Sequence changes in a minibinder for a Bet v I/major latex protein

The target is a Bet v I/Major latex protein domain-containing protein from asterids.

Target sequence: MANNLVGKLEAEFELKSDADEFFHSFGAKAHQLPDLVNEKVNRIEVHEGDWKTDGSIKLWTYVIDGKVEVFKDRLKIDEENKTITSEAIDGDCMKHYKNYIITLQVISRGVSSFAKYTIDYEKLNENMPSPTKYLDWLLHMGKDVDASLIKA

Starting binder, the first working design: SNDDVDDDDALAAWAERRLASDRADNPPDYVVLRIYNSDGTIMHEFYFDDDHEFIAEEHPVPASEIN

Modelled complex:
């Protein structure tokens, strides 16, 4: 009860597209995201490294609640476990959080596959909101990517 | 502790509103929302079951937090 600053929120949904295509849309093929979900992701720019090498740095420019925000992350990809980690190093989220890490994992369960977005965070202080706004954005963005991959 | 207990209640209310907005699907999409305790264990899960009923599950707190 005493550690209100540290938290973890998670959203999981079933994938209807090809799970490997979905996973790679956030990894090596992430340059395609502005085309797949252009109302939510304006652009992603590689600042250091490339699209898939651990330690690479990307700058996301995206739209949330009708406003443009930026998010600069350090990338880690675990291909074996279909997991992509985005550790915030700069951006609008850091107005609220001292630590902010997004993890995508694609999980197979029998004949079905699922996408799981997790936000691990530490608030700057007790007055900062939990990152429900960002989790909601990730869920809808992920569902939009999934839908776009089906139509392609 | 402090007055941020309302923050946990606000998270649960957000989860219910989020999932309620999706219930019109038939069958509804599989979506699960989770809120975790600070020790990494699951505190709450929210989802619609196979009969389209909203389920809010509170997981047991770790024994060290109860005692």
């Amino acid at each position: 009860m005493a550690n209100n600053l540290v938290g973890k929120l998670e959203a999981e949904f079933e994938l209807k597209s090809d799970a490997d295509e979905f996973f790679h849309s956030f990894g090596a093929k992430a340059h395609q995201l502005p085309d797949l979900v252009n109302e939510k992701v304006n652009r992603i720019e590689v600042h250091e490294g490339d699209w898939k090498t651990d330690g690479s740095i990307k700058l996301w420019t995206y739209v949330i609640d009708g406003k443009v925000e930026v998010f600069k992350d350090r990338l880690k990809i675990d291909e074996e476990n279909k997991t992509i980690t985005s550790e915030a190093i700069d951006g609008d989220c850091m107005k609220h959080y001292k630590n902010y890490i997004i993890t995508l994992q694609v999980i197979s369960r029998g004949v079905s596959s699922f996408a799981k977005y997790t936000i691990d965070y530490e608030k700057l202080n007790e007055n900062m909101p939990s990152p429900t706004k960002y989790l909601d954005w990730l869920l809808h963005m992920g569902k939009d990517v999934d839908a776009s991959l089906i139509k392609a | 502790s402090n007055d941020d207990v309302d923050d946990d209640d606000a998270l649960a209310a957000w989860a219910e509103r989020r999932l309620a907005s999706d219930r019109a699907d038939n069958p509804p999409d599989y979506v699960v929302l989770r809120i975790y305790n600070s020790d990494g264990t699951i505190m709450h899960e929210f989802y619609f079951d196979d009969d389209h009923e909203f389920i809010a599950e509170e997981h047991p707190v770790p024994a060290s937090e109860i005692n």

All structures here are predicted, and every binding outcome is inferred from them rather than measured.

1. Problem: Binder loop residue Ser38 grazes target Asn3 and Val6. How is Ser38Asn predicted to alter the interaction? Solution: It leaves the interaction essentially unaltered and is not kept. Asparagine makes the same glancing contacts, suggesting a peripheral position.

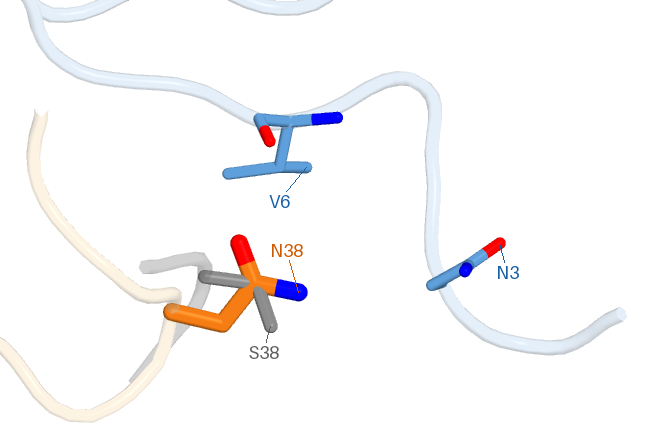
Ser38Asn, with the old side chain gray, the new one orange, and target Asn3 and Val6 blue. These views use one predicted model apiece and draw its polar contacts as dashes; a bond that most other predictions lack is treated as absent in the text.

2. Problem: On the binder's strand, Leu33 rests against target Ala11, while Arg34 forms salt bridges with target Glu10 and Glu12. Is Leu33Phe+Arg34Met predicted to bind more strongly or more weakly than the working design? Solution: More weakly, so it is dropped. Phenylalanine additionally reaches target Leu139, but methionine keeps only the backbone hydrogen bond to Glu10. The lost charge pairing may be responsible, though the changes are not separated.

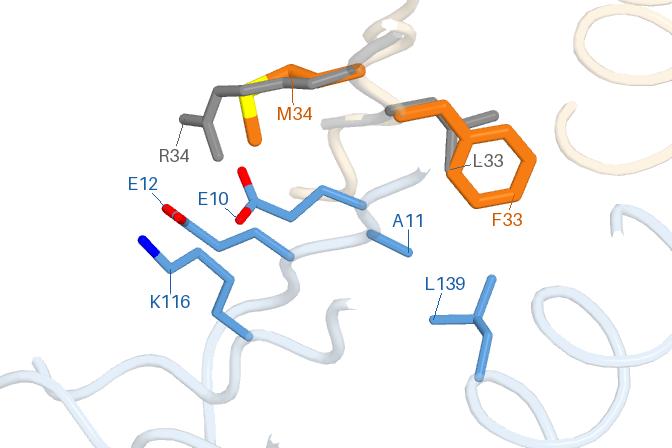
Leu33Phe+Arg34Met beside target Glu10, Ala11, Glu12 and Leu139.

3. Problem: Binder helix residue Asp22 forms a salt bridge with target Lys143, and Ser38 lies at the interface's edge. Is Asp22Asn+Ser38Glu a poorer predicted binder? Solution: No, about equivalent, and the working design stands. Asn22 only brushes Lys143 and Glu38 has no lasting contact, so this bridge appears dispensable.

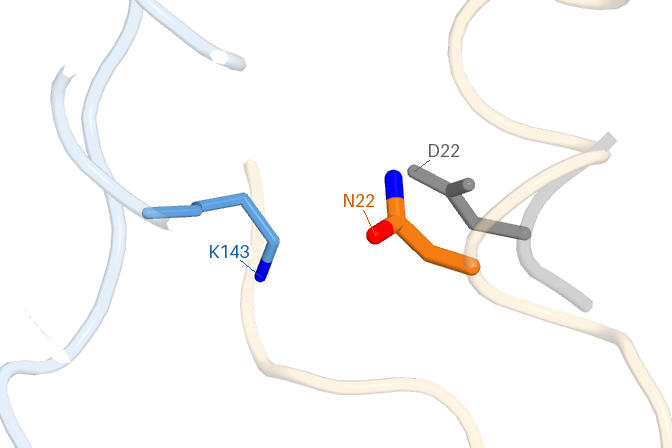
Asp22Asn beside target Lys143.

4. Problem: Binder loop residue Asn2 has no stable partner, whereas Arg34 bridges target Glu10 and Glu12. How does Asn2Met+Arg34Lys alter the modelled interaction? Solution: It is greatly diminished, and the mutant is dropped. Met2 stays unengaged, Lys34 loses both salt bridges, and the binder shifts. Positive charge alone seems insufficient, perhaps because arginine's broad tip spans two carboxylates more easily.

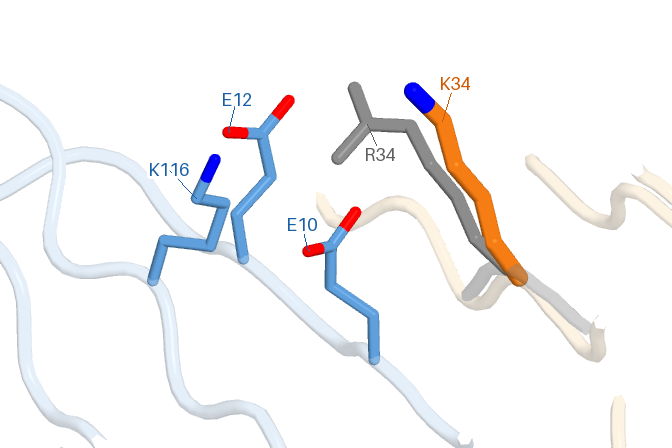
Arg34Lys beside target Glu10, Glu12 and Lys116.

5. Problem: Binder helix residue Arg18 forms a salt bridge with target Asp136 and a hydrogen bond with target His140. Is Arg18Thr a stronger or weaker predicted binder? Solution: Stronger, and it becomes the working design. Threonine lies against Asp136 and hydrogen-bonds to it, while its backbone and binder Ser21 bond to His140. A shorter side chain probably lets the two helices fit more closely.

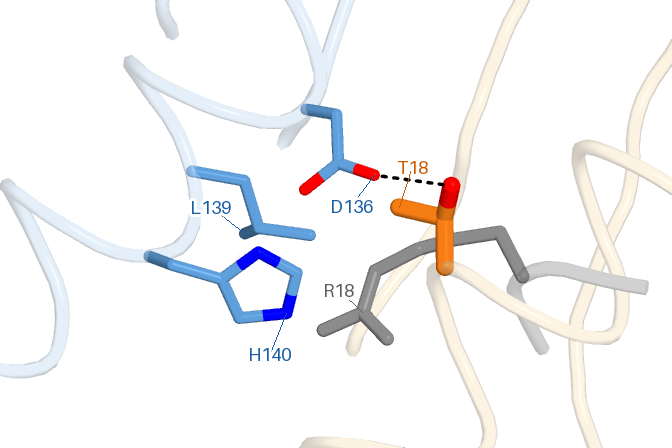
Arg18Thr beside target Asp136, Leu139 and His140.

6. Problem: The binder's terminal Ser1 has no steady contact, and its helix residue Trp14 leans on target Thr132. Is Ser1His+Trp14Thr expected to be a poorer binder? Solution: Yes, poorer, so it is dropped. His1 remains free, while Thr14 hydrogen-bonds to target Asp136 and binder Thr18 loses its contacts there. The new bond probably cannot replace the large ring's packing.

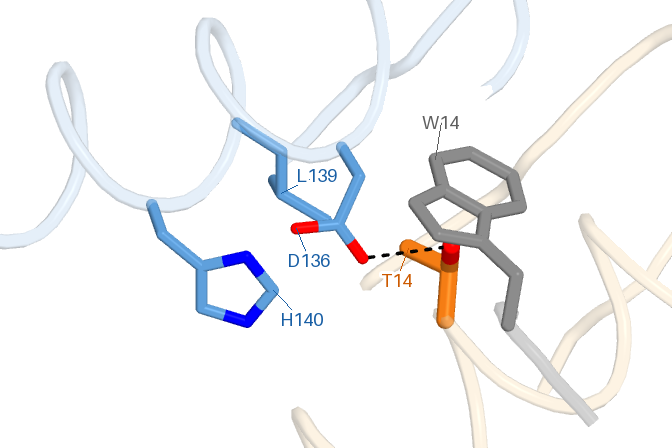
Trp14Thr near target Asp136, Leu139 and His140, with the old binder overlaid on the new pose.

7. Problem: Binder loop residue Asp29 pairs with target Lys16, and binder Arg34 with target Glu10 and Glu12. What does Asp29Lys+Arg34Met do to the predicted interaction? Solution: It is greatly diminished, and neither change is kept. No reliable binding arrangement emerges, so new contacts cannot be read. Removing both sets of salt bridges while putting lysine near Lys16 is a plausible cause.

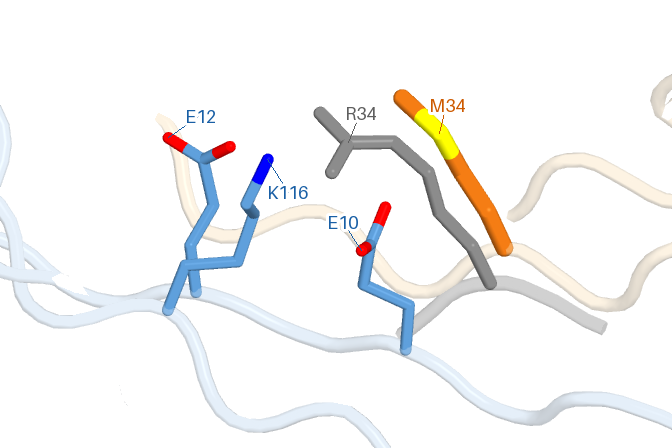
Arg34Met with target Glu10, Glu12 and Lys116.

8. Problem: Next to Asp29 and its bridge to target Lys16, binder Tyr30 nestles against target Glu12, Phe13 and Phe114 and pairs backbones with Glu14. Is Asp29Glu+Tyr30Ile computed to be stronger or weaker? Solution: Far weaker, and it is dropped. Ile30 hardly reaches the target, and Glu29 takes over the backbone bond while approaching like-charged target Asp146. Losing the aromatic anchor may let the strand slip out of register.

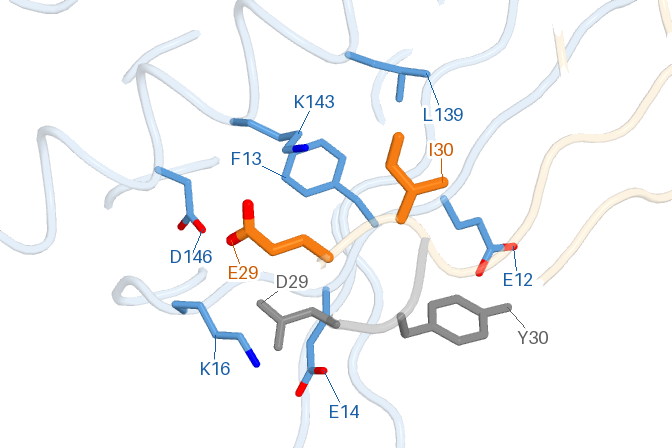
Asp29Glu+Tyr30Ile beside target Glu12, Phe13, Glu14, Lys16 and Asp146.

9. Problem: Binder helix residue Trp14 covers target Thr132. Is Trp14Asn a poorer predicted binder? Solution: Yes, far poorer, so tryptophan stays. The mutant cannot be placed on the target with confidence. Together with the threonine mutant, this suggests that small polar residues lack the bulk needed to seat the helix.

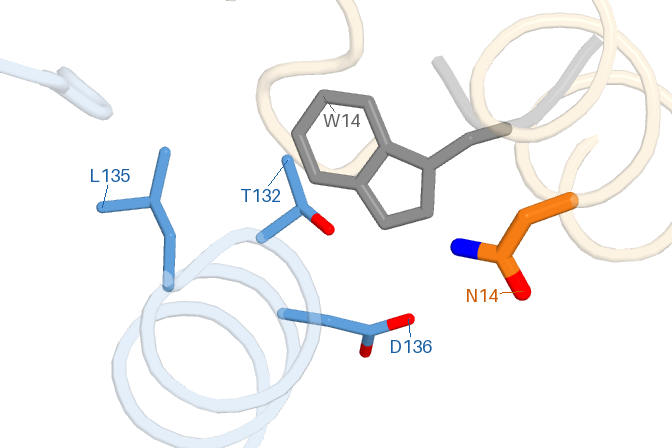
Trp14Asn overlaid on the earlier pose, near target Thr132, Leu135 and Asp136.

10. Problem: Binder Asp29 bridges to target Lys16, and the binder's strand residue Val31 touches target Phe13 and Leu139. How does Asp29Asn+Val31Ala alter the computed interaction? Solution: It is about unchanged, and the working design stands. Asparagine still lies against Lys16, and alanine retains Phe13. Neither the bridge nor this Leu139 contact seems essential.

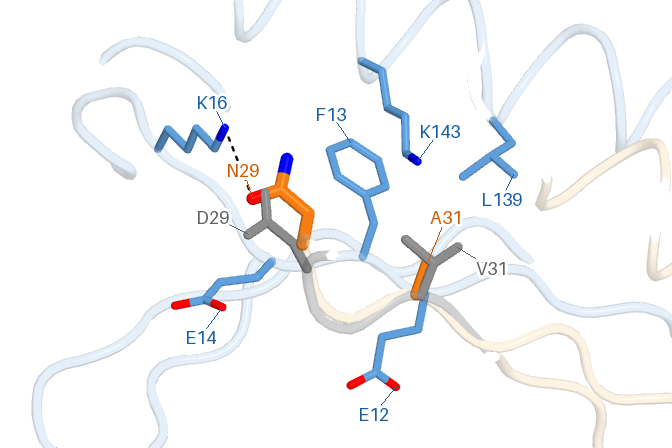
Asp29Asn+Val31Ala beside target Phe13, Lys16 and Leu139.

11. Problem: Binder Ser1 is unengaged, while Tyr30 sits against target Glu12, Phe13 and Phe114. Is Ser1Leu+Tyr30Ile a stronger or weaker predicted binder? Solution: Far weaker, so it is dropped. Leu1 finds no partner, Ile30 only skims the surface, and the strand slips again, with the binder's helix losing its bonds to target His140. Since this happens with Asp29 intact, losing tyrosine is the likely common cause.

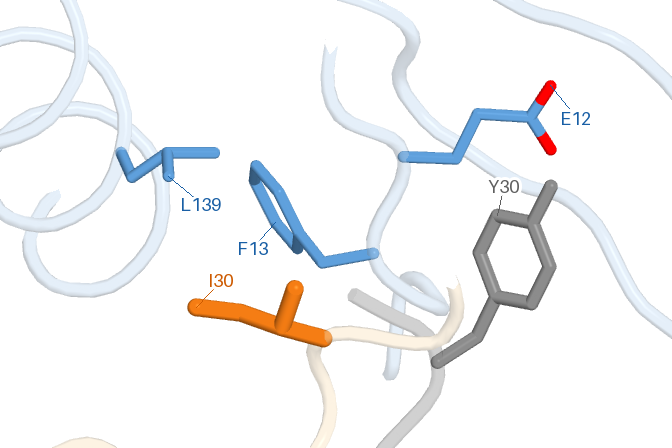
Tyr30Ile near target Glu12, Phe13 and Leu139, with the old binder overlaid on the new pose.

12. Problem: On the binder's helix, Thr18 hydrogen-bonds to target Asp136 and His140, and Asp22 rests on target Lys143. Is Thr18Val+Asp22Ala expected to bind more poorly? Solution: No, better, and both changes enter the working design. Valine touches Asp136 without those hydrogen bonds. Alanine fits against target Leu139 and Lys143, bonding to the latter through its backbone. Compact nonpolar packing seems to suit this face, although neither change can be credited alone.

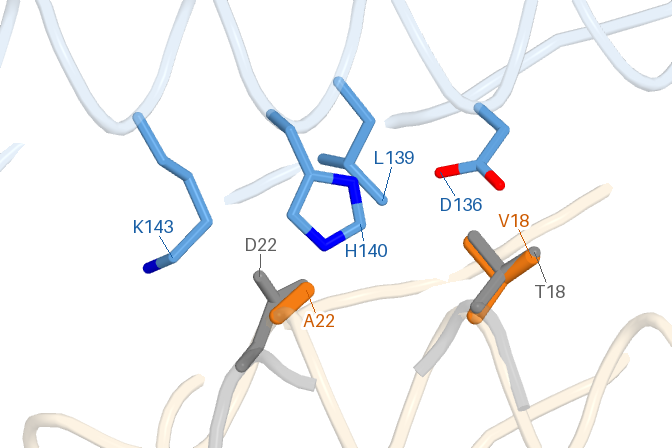
Thr18Val+Asp22Ala beside target Asp136, Leu139, His140 and Lys143.

13. Problem: Binder loop residue Val5 touches target Ser130. On the binder's strand, Tyr36 lies across target Lys8 and Glu10, hydrogen-bonding to Glu10 and the Lys8 backbone. How does Val5Met+Tyr36His affect the predicted interaction? Solution: It stays about level, and neither change is kept. Both replacements reproduce the old contacts, which probably explains the tie.

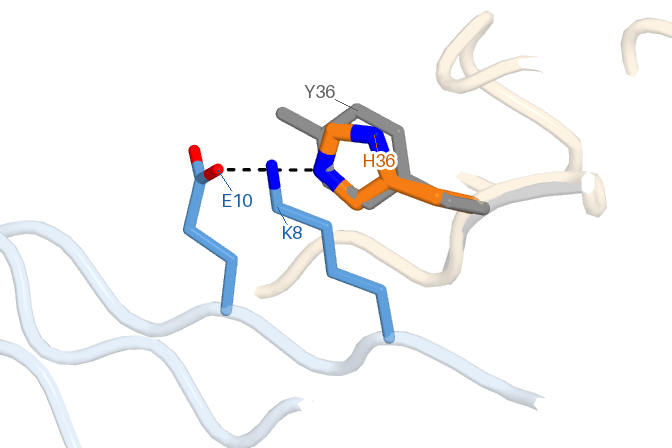
Tyr36His beside target Lys8 and Glu10.

14. Problem: Binder Asp29 now bridges target Lys16 and Lys143, and the binder's strand residue Val32 pairs backbones with target Glu12. Is Asp29Leu+Val32Gly modelled as stronger or weaker? Solution: Neither, it is about on par with the working design, which stays. Leucine lies against target Glu14 and Lys16, and glycine preserves the backbone bond. Binder Asp25 picks up both salt bridges, possibly compensating.

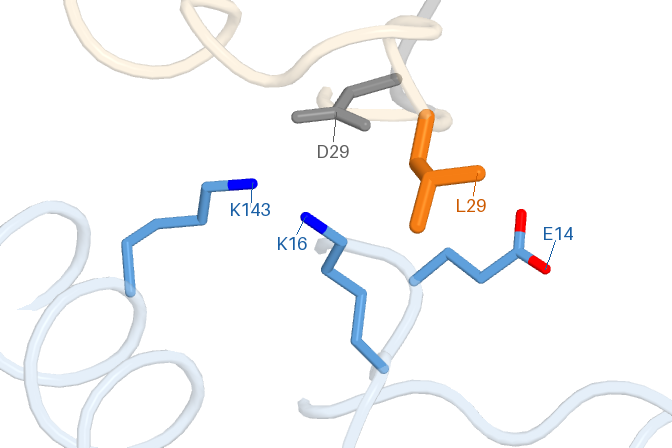
Asp29Leu beside target Glu14, Lys16 and Lys143.

15. Problem: Binder Tyr36 spans target Lys8 and Glu10, with a hydrogen bond to the latter. Is Tyr36Trp a poorer predicted binder? Solution: No, a better one, and it becomes the working design. Tryptophan gives up that bond but retains the packing and backbone pairing, while binder Asp4 gains contacts with target Ser130. The larger ring may cover the target's strand more fully, though the contacts do not establish this.

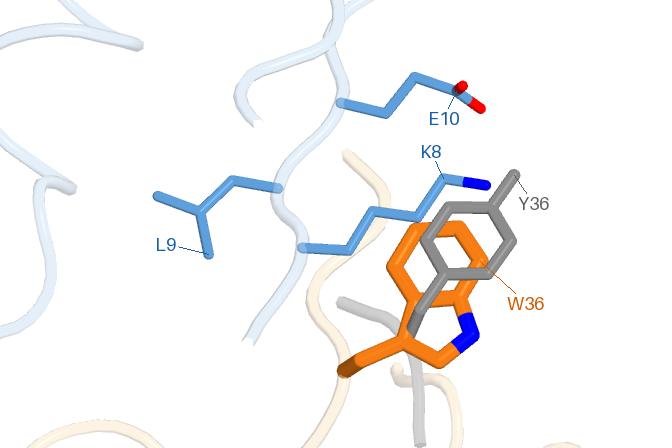
Tyr36Trp beside target Lys8, Leu9 and Glu10.

16. Problem: In the binder's loops, Asp3 forms a salt bridge with target Lys123, and Pro28 touches target Lys143. How does Asp3Val+Pro28Lys alter the predicted interaction? Solution: It is enhanced, and both changes are kept. Val3 settles on target Thr132 with a backbone hydrogen bond, while Lys28 has no stable partner. Binder Asn2 now bonds to the backbone of target Thr132 and Lys133 as binder Asp4 leaves target Ser130. The rearranged tail may explain the gain, but neither change is tested alone.

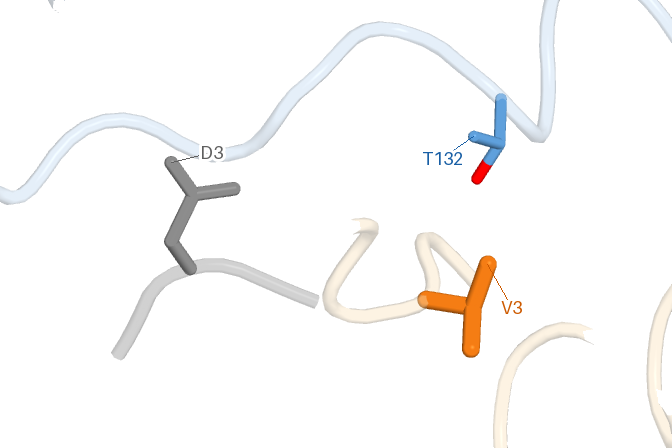
Asp3Val near target Thr132, with the old binder overlaid on the new pose.

The best design overall carries Asp3Val+Arg18Val+Asp22Ala+Pro28Lys+Tyr36Trp. Its interface is confidently modelled, and it is predicted to bind far better than the start.

Final sequence: SNVDVDDDDALAAWAERVLASARADNPKDYVVLRIWNSDGTIMHEFYFDDDHEFIAEEHPVPASEIN

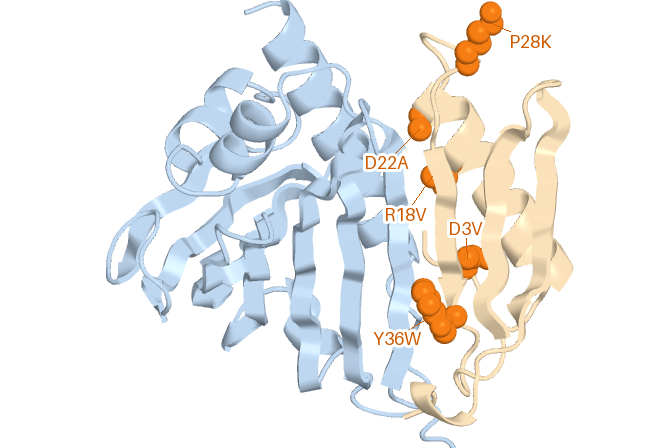
The final complex, with the target pale blue, the binder pale orange, and side chains that differ from the start as orange spheres.

The predictions favor a binder that pairs backbones with the target's strand from Lys8 to Glu14. Along this stretch the binder appears to need an aromatic Tyr30 against target Phe13 and Phe114, and Arg34 for target Glu10 and Glu12. Of the rings tried at binder position 36, tryptophan does best.

Against the target's helix, the predictions favor the binder's bulky Trp14 followed by compact residues, with Val18 and Ala22 the best pair tried. Val3 together with Lys28 also helps, while binder positions 5, 29, 31, 32 and 38 tolerate some substitution. The changes to avoid are small polar residues at 14 and, judging from paired changes, isoleucine at 30 and methionine or lysine at 34.